A nanobody against Flavobterium TonB

The starting design was a 115-residue nanobody, modelled against a helix and a neighbouring strand of the energy transducer TonB from Flavobacterium. All structures and binding outcomes described here were computed, and none came from an assay.

The target, possibly a single domain of the protein: MKTKPQQNYKAIILFILLLAFNNKGFSQESKENSNLKKWEDVEVKPEFPGGIEEFHKFVAYNFRTSETEPSGEIIGKFIIETDGSLSNIEIIKNEVGPISGKELIHVLKLAPNWTPGSNHAKPVRVLFSSLPITIKTPQKG

The starting binder: EVQLVESGGGLVQTGDSLRLSCAASGSISSRDPMAWFRQAPGKQRELVARVYGMNIILYADFAKVRFTISRDTAKQTVYLQMSSLRPEDTAVYYCAVDKRGVDYWGQGTQVTVSS

Computed backbone of the complex, before any changes:
Amino acid sequence: MKTKPQQNYKAIILFILLLAFNNKGFSQESKENSNLKKWEDVEVKPEFPGGIEEFHKFVAYNFRTSETEPSGEIIGKFIIETDGSLSNIEIIKNEVGPISGKELIHVLKLAPNWTPGSNHAKPVRVLFSSLPITIKTPQKG
Amino acid sequence: EVQLVESGGGLVQTGDSLRLSCAASGSISSRDPMAWFRQAPGKQRELVARVYGMNIILYADFAKVRFTISRDTAKQTVYLQMSSLRPEDTAVYYCAVDKRGVDYWGQGTQVTVSS
């Protein structure tokens, strides 16, 4: 395409076109980054396959308890992404120990994809702010 | 096919402790979650605690400090130890087991906590 040798017009037009294409890409990435919602603010809640009780079973059945750590509570949190995967898995309370904390993170990484939450028919990232579980270690007499 | 029998309810005073038992007849697996629910007059039935397998427990917020669920898989029995009981704990307490997505319920045991 031969255009006038007006370099500032070419640079401006090319920059605008690059911004348009980059904005499309940025908009997708920015949409994912800027669309994190609290659970309470989500119109259609995320759902584990078979519902929340199946999620609790999944965690419990895959969790290997430590025989050397004390009984107590562990609380995790994570983000349910727009593709239904879990990210930003963190332990926010741990009365039990580092082995069990790492185990909870490991189990959550094994989760099948959830159905993502949505607002206005658009998928959003959703904070699952508290997953409390209590571990009972057998007591030795 | 599965029957659940609760026991241990009764009338107690504020501050007392009480231990509920629930024995299952029929075949259940240690992997089948067992739970305690309660229903106060005029309220919906609510989860108190659920045990998954032998060691993983989910408590309702009101139960975390004062109640303890435990399970004896050999006896197919689940227990609820309740301490520091309060009048608001007055309810019918139900035992449940989730066997492959089907819930079986006991008949319930009355717990009444007087002032």
């Amino acid at each position: 395409m031969k255009t006038k040798p007006q370099q500032n017009y070419k640079a401006i037009i090319l920059f605008i076109l690059l911004l348009a294409f980059n904005n499309k890409g940025f908009s997708q990435e920015s949409k994912e980054n800027s669309n994190l919602k609290k659970w309470e603010d989500v119109e259609v809640k995320p759902e584990f396959p078979g519902g929340i009780e199946e999620f609790h079973k999944f965690v419990a059945y895959n969790f290997r308890t430590s025989e050397t750590e004390p009984s107590g509570e562990i609380i995790g949190k994570f983000i349910i992404e727009t593709d239904g995967s879990l990210s930003n898995i963190e332990i926010i309370k741990n009365e039990v120990g580092p082995i069990s904390g790492k185990e909870l993170i490991h189990v959550l990484k094994l989760a099948p994809n959830w159905t993502p939450g949505s607002n206005h028919a658009k998928p959003v990232r959703v904070l699952f702010s508290s997953l409390p579980i209590t571990i009972k270690t057998p007591q030795k007499g | 096919e599965v029957q659940l029998v609760e026991s241990g309810g009764g009338l107690v005073q504020t501050g007392d402790s009480l231990r509920l038992s629930c024995a299952a007849s029929g075949s259940i697996s240690s992997r089948d979650p067992m739970a305690w629910f309660r229903q106060a007059p005029g309220k919906q039935r609510e989860l108190v605690a659920r045990v998954y397998g032998m060691n993983i427990i989910l408590y309702a917020d009101f139960a975390k400090v004062r109640f303890t669920i435990s399970r004896d898989t050999a006896k197919q029995t689940v227990y609820l130890q309740m301490s520091s009981l309060r009048p608001e704990d007055t309810a019918v307490y139900y035992c449940a087991v989730d066997k492959r997505g089907v819930d079986y319920w006991g008949q319930g045991t009355q717990v009444t906590v007087s002032s």

Residues are numbered sequentially along each chain, not by an antibody scheme. The binder's CDR2 supplied most of the interface. Its Y52, I56 and L58 lay against target residues H56, K57, A60 and F63, while its N55 and I57 made backbone hydrogen bonds with target K136 and T134. Around this centre, binder R50, K64 and D98 formed salt bridges with target E53, E73 and K57, respectively.

With I57L, the first candidate was predicted to bind less avidly than the starting design. The CDR2 leucine kept the backbone bond to target T134 and the contact with K136, and also leaned against T134. These contacts did not explain the decline, and isoleucine stayed.

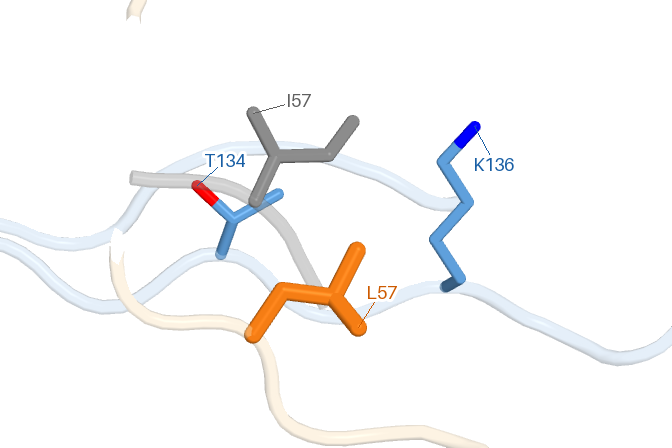
I57L beside target T134 and K136, with the old side chain in gray, the new one in orange and target residues in blue. The close-ups each come from a single predicted structure, whose polar contacts are dashed; the text goes by what most predictions agree on, which may be fewer bonds.

G101L, in the binder's CDR3, greatly weakened predicted binding. The glycine had made no steady target contact, yet the leucine variant could not be placed with confidence. A bulky hydrophobic group may have been unsuited to the surroundings.

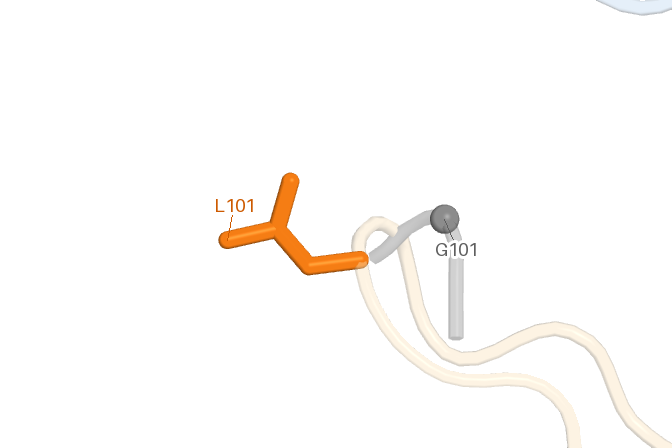
G101L laid onto the earlier pose, with no target residue near enough to draw.

Per the model, Y59H probably impaired recognition severely. This CDR2 tyrosine had rested against target T134, and no reliable pose emerged with histidine. The smaller, more polar ring may have covered the threonine less well.

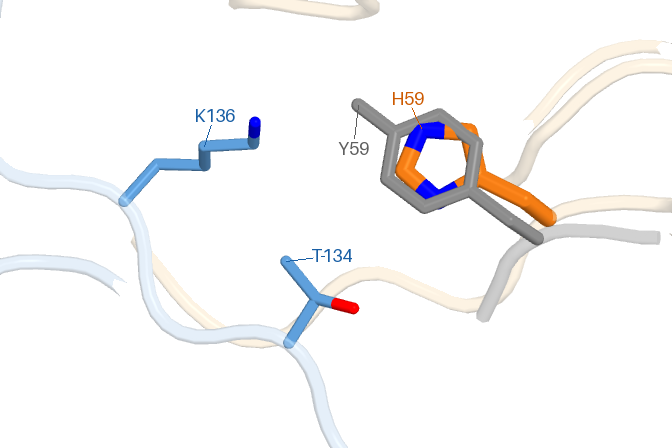
Y59H with target T134 and K136.

The Y52H mutant looked like a large step backward in the prediction. In CDR2, Y52 had spanned H56, K57 and A60 of the target helix, whereas the histidine variant found no convincing fit. That surface seemed to favor a broad aromatic ring.

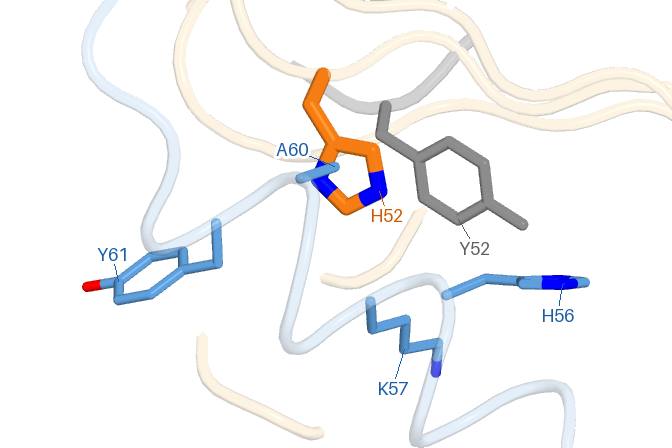
Y52H with target H56, K57, A60 and Y61.

With N55R, the binder was expected to bind more avidly. The CDR2 asparagine had touched target T65 and hydrogen-bonded to it. Arginine gave up that bond but kept the contact and the backbone pairing with target K136. It also lay along target K136 and P138 and hydrogen-bonded to the backbone of S66 and K136. Its reach and multiple donors plausibly outweighed the loss of binder R31's backbone bond to target Y61. This candidate became the best design so far.

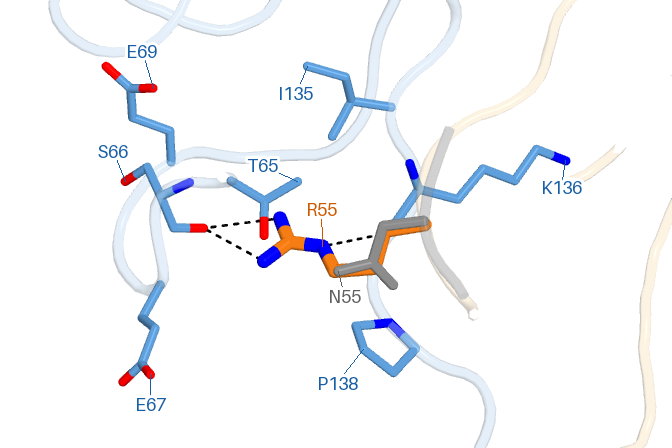
N55R among target residues including T65, S66, E67, K136 and P138.

R55G, made in that new design, sharply weakened predicted binding. Glycine removed the side chain that had reached target T65, S66 and P138, and no dependable complex was obtained. Added flexibility may also have unsettled the backbone pairing, and arginine was retained.

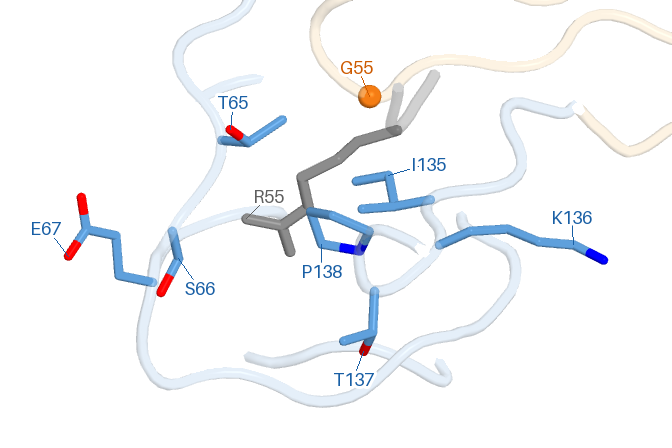
R55G laid onto the earlier pose, near target T65, S66, K136 and P138.

According to the model, I57A probably enhanced recognition. Alanine preserved both the backbone bond to target T134 and the contact with K136, while binder framework residue I69 gained a backbone hydrogen bond to that lysine. Given the leucine result, position 57 appeared to work mainly through its backbone, with a small side chain perhaps leaving the lysine room. I57A was carried forward with N55R.

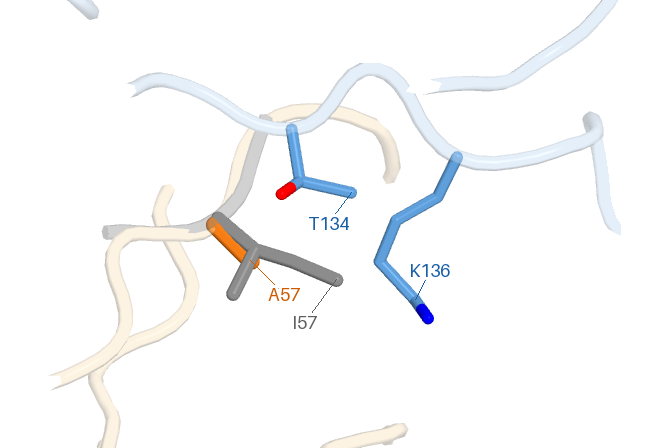
I57A with target T134 and K136.

The A57E mutant looked like a step backward in computed binding. Glutamate kept alanine's contacts with target T134 and K136, and binder P33, F37 and Y52 gained interactions with target Y61, E53 and K57, respectively. However, the bond from binder I69 disappeared, and glutamate formed no salt bridge with the nearby lysine. This again suggested a preference for a small residue, and alanine stayed.

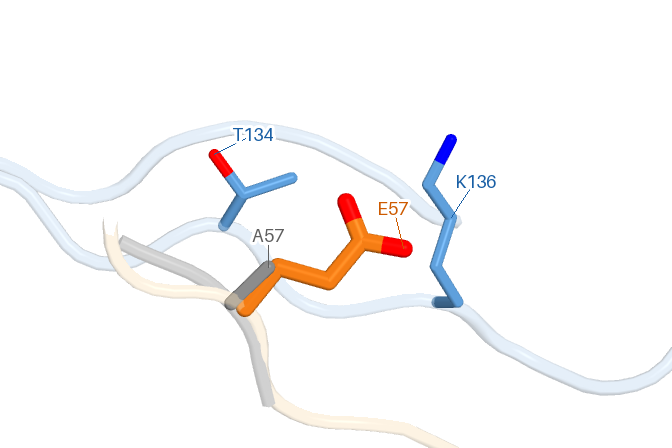
A57E with target T134 and K136.

With P33G, the binder was predicted to bind far less avidly. The CDR1 proline had sat against target K57, and the glycine variant had no trustworthy placement. Exchanging a rigid ring for the most flexible residue may have cost both contact surface and loop shape.

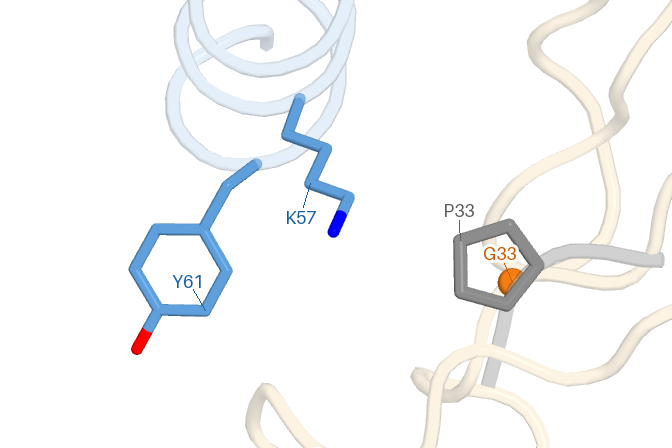
P33G with target K57 and Y61.

Y52R in the binder greatly weakened modelled binding. Without the ring that had covered target H56, K57 and A60, the pose was again uncertain. Arginine would bring positive charge near K57, but the similar result with histidine pointed to the loss of tyrosine's fit as the common cause.

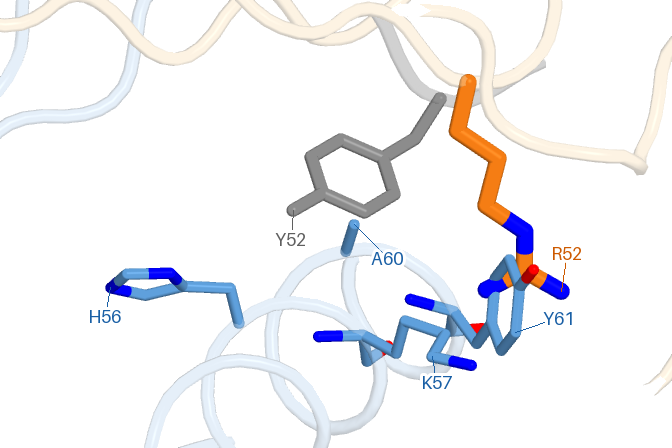
Y52R laid onto the earlier pose, with target H56, K57, A60 and Y61.

Per the model, R55E+I56L+A57T+L58Q probably impaired recognition severely. In the best design so far, binder R55 and A57 paired with the target strand, I56 met target A60, F63 and T65, and L58 met target H56 and I133. The candidate could not be confidently positioned. Charge reversal at 55 or added polarity at 58 might have contributed, but the four effects could not be separated.

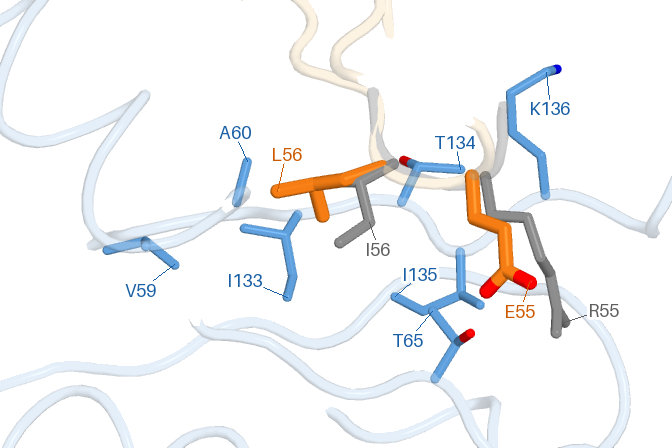
R55E and I56L laid onto the earlier pose, near target A60, T65, I133 and K136.

The G101R mutant looked like an improvement in the prediction. Glycine had by now been just grazing target K57, whereas arginine settled against target E54 and formed a salt bridge with it. Binder R55 also regained side-chain contact with target K136. Since leucine had fared badly here, charge complementarity was a likelier explanation than bulk. G101R joined N55R and I57A in the best design so far.

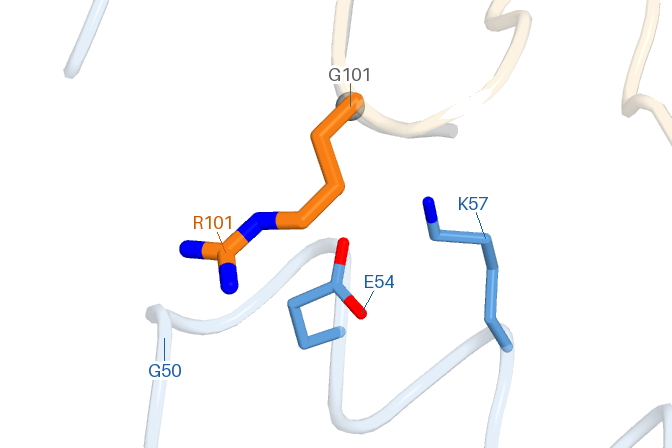
G101R with target G50, E54 and K57, the old binder laid onto the new pose.

With D32E+R55N+Y59F+R101H, the binder was expected to bind much less avidly. Binder D32 had only brushed target Y61, but R55 had gripped the region around target T65 and K136, Y59 had covered T134, and R101 had paired with E54. No reliable arrangement emerged for the variant. Losing both arginines was a plausible cause, although no substitution could be singled out.

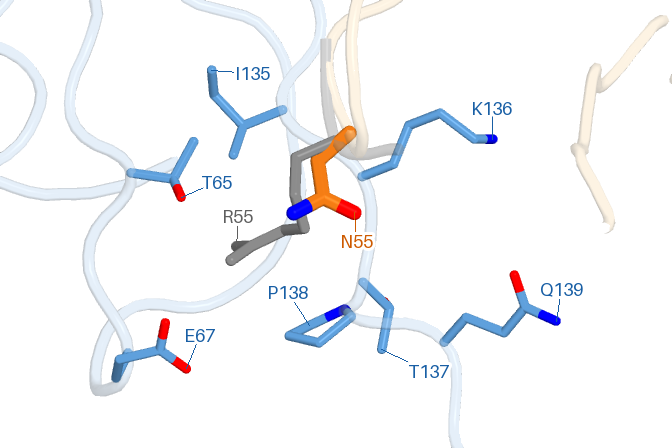
R55N laid onto the earlier pose, near target T65, E67, K136 and P138.

R50V, in the binder's CDR2, weakened predicted binding by a wide margin. Arginine had formed a salt bridge with target E53, which a short, uncharged valine could not reproduce. The binding mode became uncertain, suggesting that this pair helped anchor the nanobody on the helix.

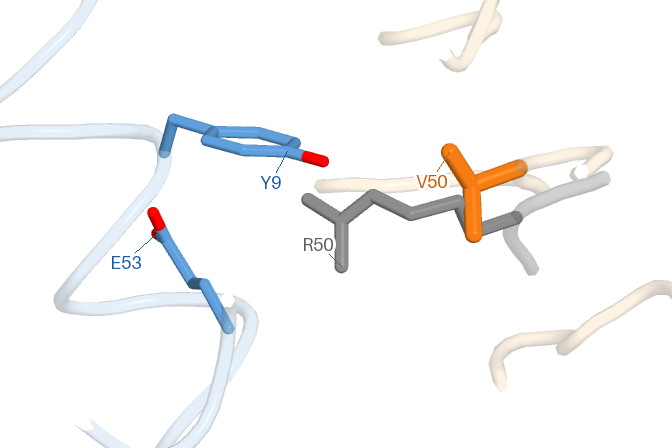
R50V with target Y9 and E53.

According to the model, S30T+M54E+D98N+R100D probably enhanced recognition. In CDR3, D98 had paired with target K57 but had also lain near the like charge of target E54. Neutral asparagine hydrogen-bonded to K57, possibly relieving that repulsion. Binder T30 in CDR1 newly brushed target Y61, binder E54 in CDR2 grazed target K136 much as methionine had, and position 100 made no steady contact before or after. Binder R55 and A57 lost their packing against target K136. The substitutions were kept together, and none could be credited alone.

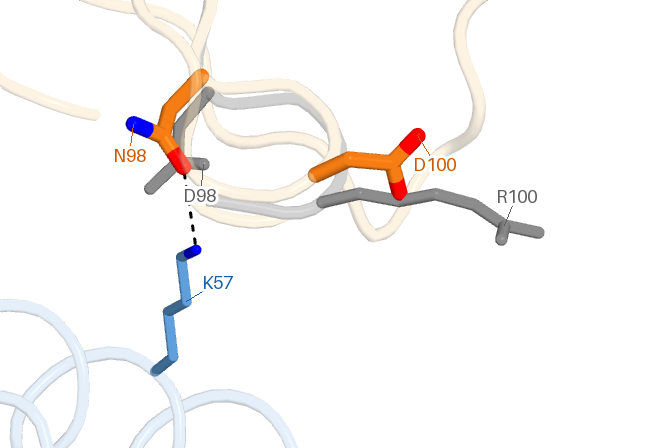
D98N and R100D with target K57.

That candidate was the best overall. It carried S30T+M54E+N55R+I57A+D98N+R100D+G101R, had a confidently modelled interface, and was predicted to bind far better than the starting design.

The final binder: EVQLVESGGGLVQTGDSLRLSCAASGSISTRDPMAWFRQAPGKQRELVARVYGERIALYADFAKVRFTISRDTAKQTVYLQMSSLRPEDTAVYYCAVNKDRVDYWGQGTQVTVSS

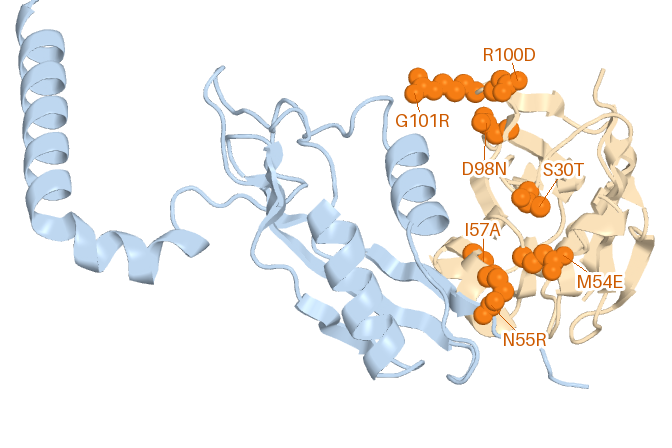
The whole final complex, with the target in pale blue, the binder in pale orange and side chains that differ from the start as orange spheres.

Against this target, the predictions favored a binder whose CDR2 paired with the strand at T134 and K136 while covering the adjacent helix. That meant tyrosines at binder positions 52 and 59, a small alanine at 57, and arginine at 55, which in the final model also formed a salt bridge with target E67. Hydrophobic I56 and L58 completed this binder surface, although neither was varied alone, and proline was preferred to glycine at 33.

Around that centre, the predictions favored arginines at binder positions 50 and 101, facing target E53 and E54, and more tentatively a neutral hydrogen-bonding residue at 98, facing target K57. They disfavored replacing the binder's contacting tyrosines with histidine, putting arginine at 52, stripping the side chain from 55, placing leucine or glutamate at 57, and offering the acidic patch a hydrophobic residue at 50 or 101.